# Nanobody design against a Sarcina ATP cone domain-containing protein

Target, an ATP cone domain-containing protein from Sarcina: MQVRKRNGFIRNFKTIKIEHSIINSANDVGIFLTESDIKLLVHEILYMITKVHKDSLSRVISTYELKGMVYCALINEGFSEVAESYMDIAFRKYS

Starting nanobody, numbered sequentially along the chain: DVQLVESGGGLVQPGGSLRLSCAASESIESINALAWYRQGPGEQRELVAVIRSGRPNVYADSVKGRFTISRDNAKNMVYLLMSNLRPEDTAVYYCNRRGYNPWGQGTQVTVSS

Structure prediction before any mutation:
């Protein structure tokens, strides 16, 4: 599986980069994530990717689509404050 | 903000059973995921069980087959039924919205002869 970057370049998909982004977003809002929490989130994200693409391993996914799936996984697992931090929508503005 | 208050802990012998309760201050019907965590002496908090909307419950490997998480939205309650308890289950148990502050005070479970 590959990711299309904003500049048009295509790179291999790496779950570790998603994990780091989620951890950083959780730290920004003071939320504690266990190792099991992170594994479940990654599994949910991979599940969403396969559901959308019918198991195609050669598909290219945009960074925007990937960010949306990460956001939805966070919301679905009950991490809405982390989800908002990840998308930098409301929480990082004024309260 | 929903406040969650844990109760039902106590001293129990190995092989015994205990049901923990978590009372919510507001409706939990719209909350997509609720979880039990535990923290033993000198350890980090670890995930025990998760109840999620529209998906199967998830359990830590160490408690699979022994613990059951459930929720009663009408009563705003979350439960953890623990059976066949072992000394390594000794911990403070917390009910939480997957890591949100603030955490409750928890309820102590001690498994000892």
């Amino acid at each position: 599986m590959q990711v299309r970057k904003r500049n048009g370049f295509i790179r291999n998909f790496k779950t570790i980069k998603i994990e780091h982004s989620i951890i950083n977003s959780a730290n920004d809002v003071g939320i504690f994530l266990t190792e099991s929490d992170i594994k479940l989130l990654v599994h949910e994200i991979l599940y969403m990717i396969t559901k959308v693409h019918k198991d195609s391993l050669s598909r290219v996914i945009s960074t925007y689509e990937l960010k949306g799936m990460v956001y939805c996984a966070l919301i679905n697992e009950g991490f809405s404050e982390v989800a908002e931090s990840y998308m930098d929508i409301a929480f990082r503005k004024y309260s | 903000d929903v406040q969650l208050v844990e109760s039902g802990g106590g001293l129990v012998q190995p092989g015994g059973s205990l049901r923990l309760s978590c009372a919510a201050s507001e409706s939990i019907e719209s909350i997509n995921a609720l979880a039990w965590y535990r923290q033993g002496p000198g350890e980090q908090r670890e995930l025990v069980a998760v109840i999620r909307s529209g998906r199967p419950n998830v359990y830590a490997d160490s408690v699979k087959g022994r613990f059951t998480i459930s929720r009663d939205n009408a009563k705003n309650m979350v439960y953890l039924l623990m059976s066949n308890l072992r000394p390594e289950d000794t911990a403070v148990y917390y009910c939480n919205r997957r890591g949100y502050n603030p955490w409750g005070q928890g309820t102590q479970v001690t498994v000892s002869s």

All structures and binding outcomes here are a model's predictions, not measurements.

## Across the three CDR loops

The first candidate combined Ala33Asn in the binder's CDR1 with Arg52Lys in CDR2, and scored level with the starting design. The model could not place either sequence reliably on the target, so there were no contacts to compare. The starting design remained the current lead.

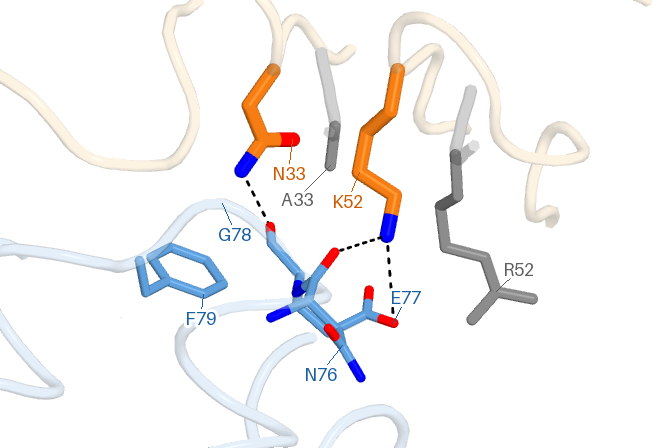
Arg52Lys and Ala33Asn with target Asn76, Glu77, Gly78 and Phe79, showing old side chains in gray, new ones in orange and target residues in blue. These views use one predicted model apiece and draw its polar contacts as dashes; the discussion ignores those that don't recur across predictions.

Ala33Asp, paired with Gly99Arg in CDR3, scored below the starting design. The binding position was still uncertain, leaving no structural explanation and no way to separate the two new charges. Neither was kept.

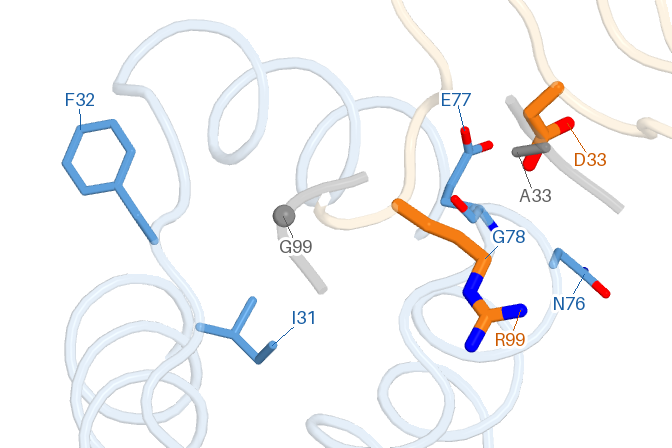
Ala33Asp and Gly99Arg with target Ile31, Phe32, Asn76, Glu77 and Gly78.

Gly54Thr in CDR2 and Tyr100Arg in CDR3 were together predicted to boost binding. A well-defined complex now emerged, in which Arg100 lay against target Ile31 and formed a salt bridge with Glu81. Arginine suits such a spot, offering a hydrocarbon stem to the isoleucine and a positive tip to the glutamate. Thr54 made no consistent contact, which points toward Arg100, although this pair alone could not assign the credit. Both substitutions entered the current lead.

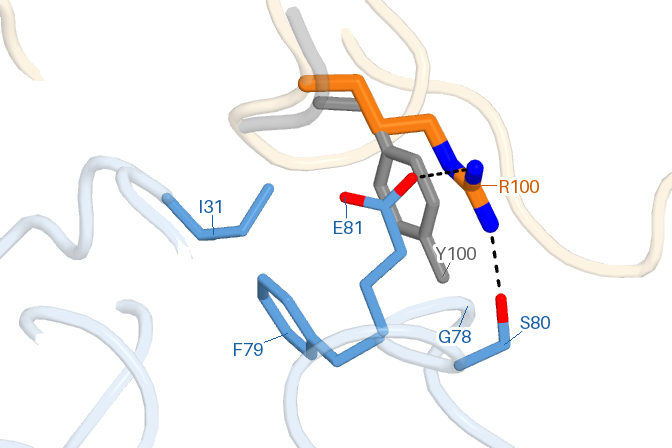
Tyr100Arg with target Ile31, Gly78, Phe79, Ser80 and Glu81.

## CDR2 and the acidic helices

Arg55Gln in CDR2 with Arg98His in CDR3 scored far below the current lead. Arg55 had paired with target Glu44 and rested on Tyr47. Arg98 had formed salt bridges with Asp37 and Glu77, hydrogen bonded to the Glu77 backbone and lain against Gly78 and Phe79. The candidate had no dependable binding position, plausibly because two positive charges had been withdrawn from an acidic surface.

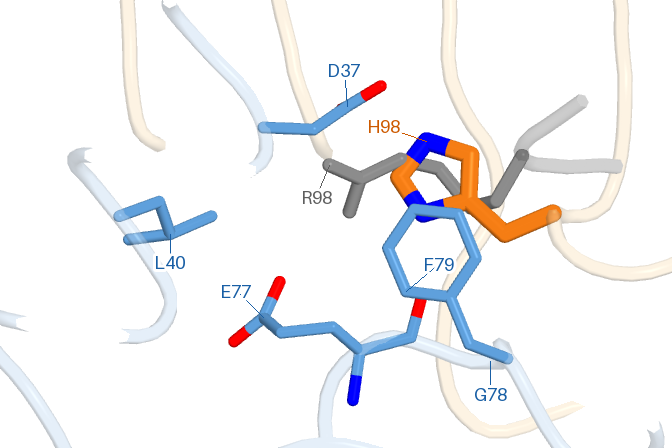
Arg98His with target Asp37, Leu40, Glu77, Gly78 and Phe79.

For Arg55Lys alone, the predicted effect was neutral. Lysine preserved the salt bridge to target Glu44 and added one to Glu77, but gave up the packing on Tyr47. Elsewhere, binder Arg100 gained a hydrogen bond to the Gly78 backbone, while binder Ala33 lost its contact with Glu77 and binder Tyr37 its hydrogen bond to Asp37. These exchanges appeared to balance, and Arg55 stayed.

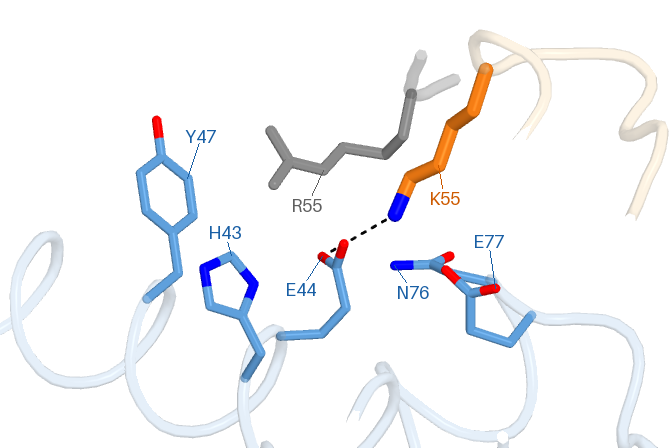
Arg55Lys with target His43, Glu44, Tyr47, Asn76 and Glu77.

Arg52His in CDR2 scored far above the current lead. Arginine had formed salt bridges with target Glu44 and Glu77 and packed against the latter; histidine kept the packing and made a hydrogen bond to Glu77 instead. The binder's Leu47 traded side-chain contact with Ser36 for a backbone hydrogen bond, its Arg55 met Asn76, and its Arg100 bonded to the Gly78 backbone. Binder Asn32 and Ala33 lost their links to target Ile75 and Glu77, respectively.

The shorter, largely uncharged ring may have let the whole nanobody settle more comfortably, outweighing the lost salt bridges. His52 was carried forward.

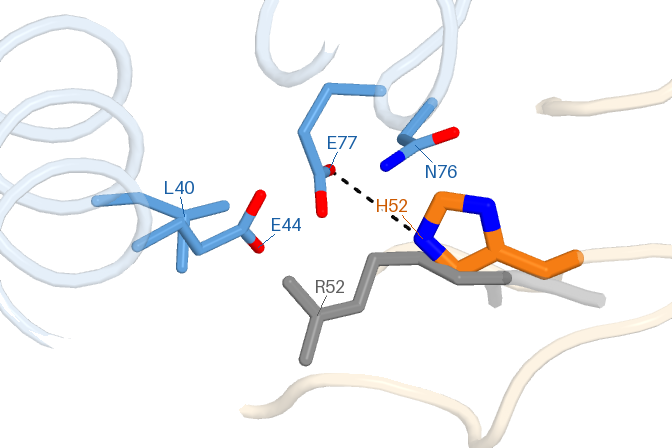
Arg52His with target Leu40, Glu44, Asn76 and Glu77.

## CDR3 and its CDR1 neighbor

The predicted effect of Gly99Ser with Arg100Gly was negative. Gly99 had made a backbone-to-backbone hydrogen bond with target Phe32, while Arg100 had engaged Ile31, the Gly78 backbone, Ser80 and Glu81. Both replacements only grazed the target, and binder Arg98 lost its packing on Gly78. Restored CDR1 contacts with target Ile75 and Glu77 evidently did not compensate. Either substitution could have contributed, and both were dropped.

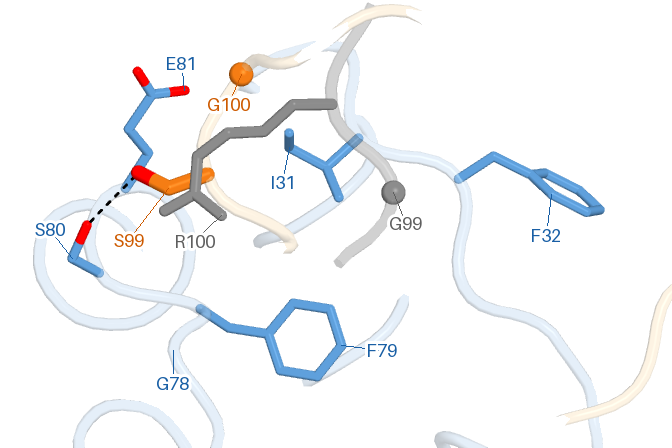
Arg100Gly and Gly99Ser with target Ile31, Phe32, Gly78, Phe79, Ser80 and Glu81.

Arg98Asn with Gly99Leu was predicted to diminish binding sharply. The model no longer settled on a complex. Asparagine is too short and neutral to reproduce the Arg98 salt bridges to target Asp37 and Glu77, and leucine adds bulk where the binder's backbone had approached Phe32. Either could explain the loss.

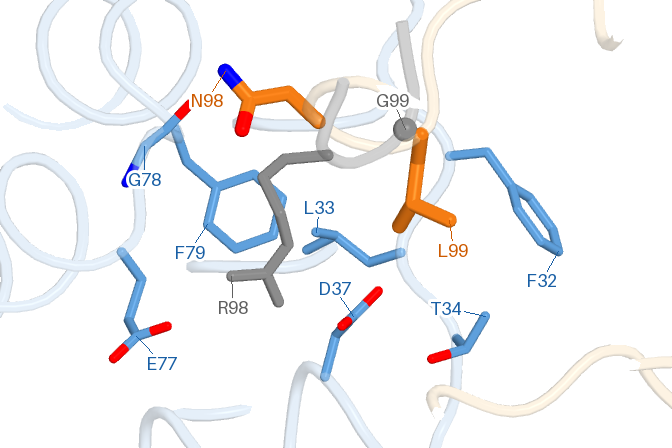
Arg98Asn and Gly99Leu, laid onto the earlier design's pose, with target Phe32, Thr34, Asp37, Glu77, Gly78 and Phe79.

Gly99His by itself also fell far below the current lead, and its placement became uncertain. A backbone hydrogen bond like the one to target Phe32 needs no particular side chain, but it does need close approach and the right geometry. Glycine probably supplied the room or the flexibility for it, and was retained.

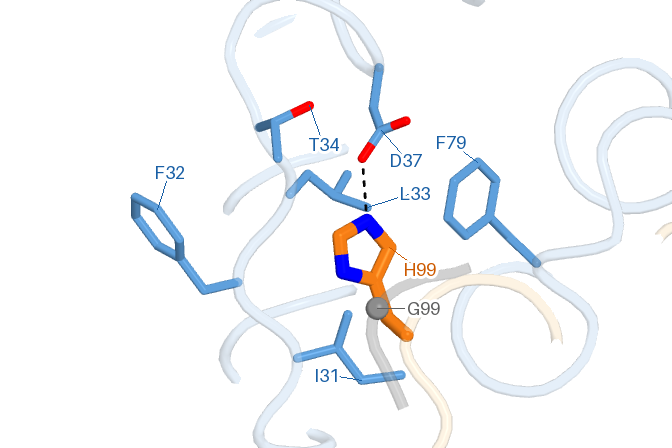
Gly99His with target Ile31, Phe32, Leu33, Thr34, Asp37 and Phe79.

Arg98Ile had a strongly negative predicted effect. This single substitution was enough to leave the nanobody without a reliable binding position. Isoleucine might in principle pack near target Phe79, but it can neither pair with Asp37 and Glu77 nor donate a side-chain hydrogen bond to the Glu77 backbone. The site seemed to need arginine's polar head, so Arg98 stayed.

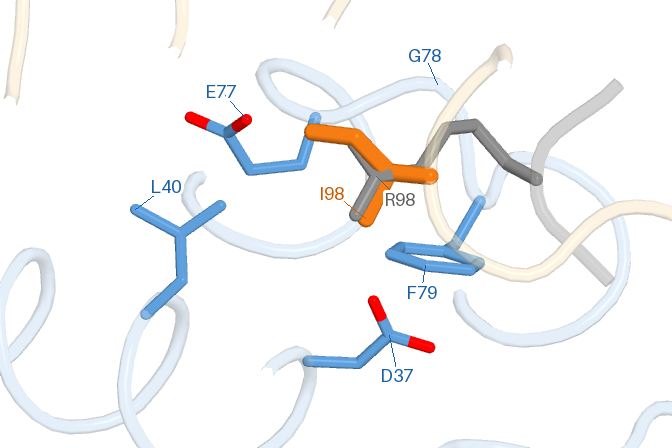
Arg98Ile with target Asp37, Leu40, Glu77, Gly78 and Phe79.

In CDR1, Ala33Arg scored far below the current lead. Alanine had only brushed target Glu77 and Gly78, and with arginine no convincing complex formed. Despite the nearby acid, a long cation may have crowded the region already occupied by binder Arg98. The small side chain was kept.

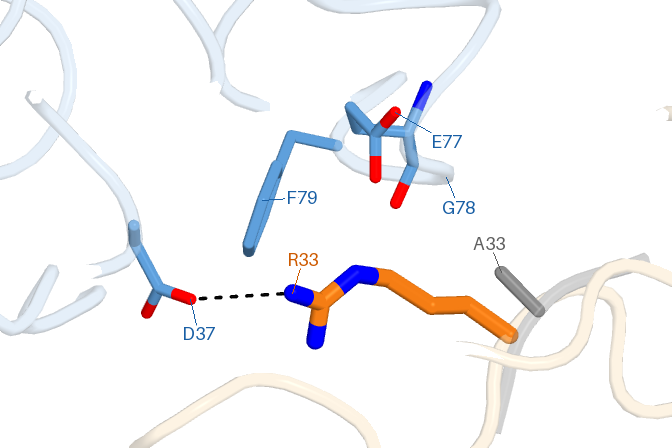
Ala33Arg with target Asp37, Glu77, Gly78 and Phe79.

Arg98Lys with Gly99Ala was predicted to diminish binding greatly. Although both changes were conservative, the arrangement that joined these residues to target Asp37, Glu77 and Phe32 could no longer be modelled with confidence. Lysine keeps the charge but lacks arginine's broad, flat array of hydrogen-bond donors, and even a methyl group restricts the backbone relative to glycine. The pair did not reveal which mattered more, and neither was adopted.

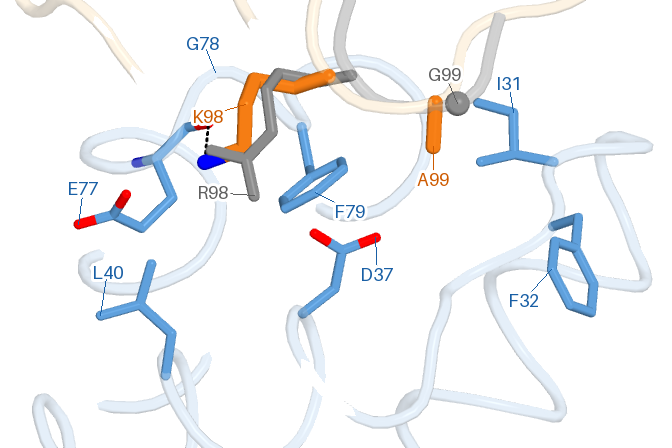
Arg98Lys and Gly99Ala with target Ile31, Phe32, Asp37, Leu40, Glu77, Gly78 and Phe79.

## Around target Leu40, Glu81 and Gly78

Val58Tyr in CDR2 scored above the current lead. Both valine and tyrosine packed against target Leu40, and the only other reported change was the loss of the hydrogen bond from binder His52 to Glu77. The contacts alone therefore did not explain the gain, though a broad aromatic ring may cover the leucine better than valine does. Tyr58 joined the current lead.

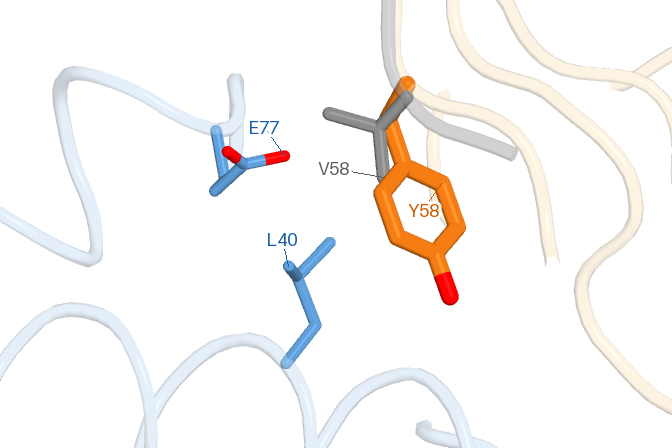
Val58Tyr with target Leu40 and Glu77.

Arg55Gly with Arg100Gly had a negative predicted effect. Position 55 lost its packing on target Asn76, and position 100 kept only a glancing contact with Ile31, giving up Gly78, Ser80 and Glu81. Binder Arg45 and Gly99 also lost their hold on Phe32, and Arg98 its contact with Gly78.

Binder Asn32, Ala33 and His52 regained contacts around target Ile75 and Glu77, suggesting a tilt away from the CDR3 side. The cost could not be divided between the two substitutions, and both arginines stayed.

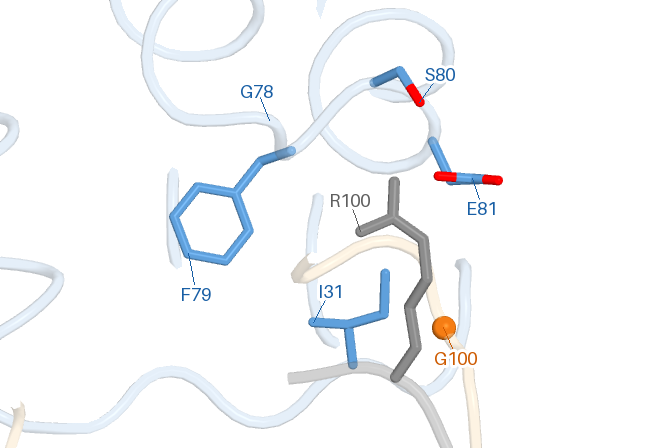
Arg100Gly with target Ile31, Gly78, Phe79, Ser80 and Glu81.

Arg100Tyr, a return to the starting residue, scored far below the current lead. Tyrosine packed against target Ile31 and Glu81 but made neither the salt bridge nor the hydrogen bonds to Gly78 and Ser80. Binder Arg45 and Trp103 came off Phe32 and Arg98 came off Gly78, while binder Asn32 and Asn101 gained hydrogen bonds to the backbones of Ile75 and Gly30.

This candidate isolated position 100 and supported keeping arginine. Like glycine, tyrosine lacked the polar links, and its rigid ring may additionally have displaced neighboring residues.

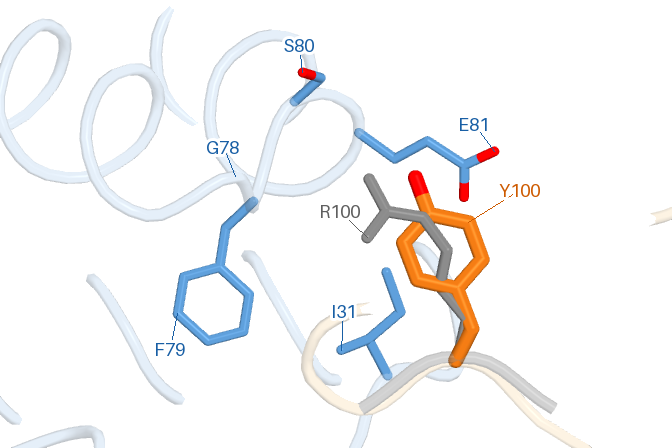
Arg100Tyr with target Ile31, Gly78, Phe79, Ser80 and Glu81.

Ala33Leu was predicted to diminish binding. Leucine turned alanine's light touch on target Glu77 and Gly78 into real packing, and binder Arg55 gained a salt bridge with Glu77. However, binder His52, Arg55 and Arg98 lost their packing on Glu77, Asn76 and Gly78, respectively. As with arginine at this position, extra bulk appeared to come at the neighbors' expense, and Ala33 was retained.

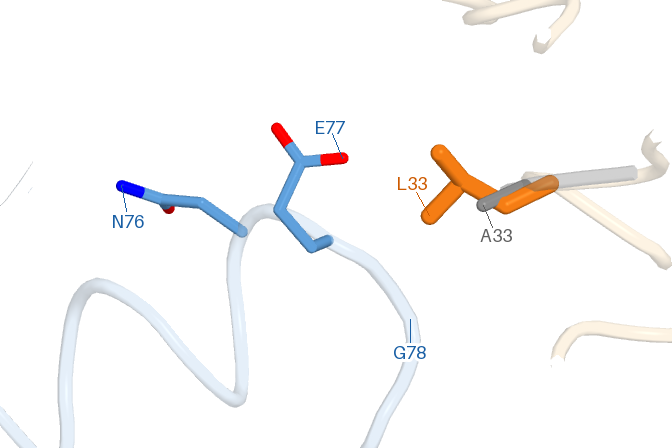
Ala33Leu with target Asn76, Glu77 and Gly78.

## What the predictions favor on this target

The best design carried Arg52His, Gly54Thr, Val58Tyr and Tyr100Arg. It scored far above the starting nanobody and had a confidently modelled interface.

Final sequence: DVQLVESGGGLVQPGGSLRLSCAASESIESINALAWYRQGPGEQRELVAVIHSTRPNYYADSVKGRFTISRDNAKNMVYLLMSNLRPEDTAVYYCNRRGRNPWGQGTQVTVSS

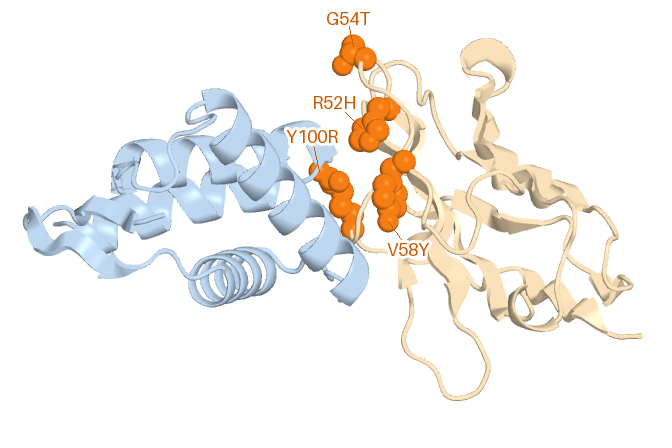
The whole final complex, with the target in pale blue, the binder in pale orange and side chains that differ from the start as orange spheres.

The predictions favor an Arg98-Gly99-Arg100 core in the binder's CDR3. Arg98 spans target Asp37 and Glu77 and lies against Gly78 and Phe79. Gly99 pairs its backbone with that of Phe32. Arg100 covers Ile31, hydrogen bonds to Gly78 and Ser80, and forms a salt bridge with Glu81. Every candidate that replaced a residue of this core scored lower, with single substitutions supporting each of the three positions.

In CDR2, the predictions prefer histidine to arginine at position 52, against target Glu77, and tyrosine to valine at 58, against Leu40. Position 55 accepted arginine or lysine in an earlier lead, and Thr54 had no demonstrated role. The framework also contributes, although it was never varied: binder Tyr37 meets target Thr34 and Asp37, Arg45 and Trp103 pack on Phe32, and the Leu47 backbone bonds to Ser36.

The changes to avoid are bulk at binder position 33, a side chain at 99, and loss of either CDR3 arginine. Positive charge should not be added merely because the surface is acidic: it was favored at 98 and 100, but arginine was outscored by histidine at 52 and by alanine at 33.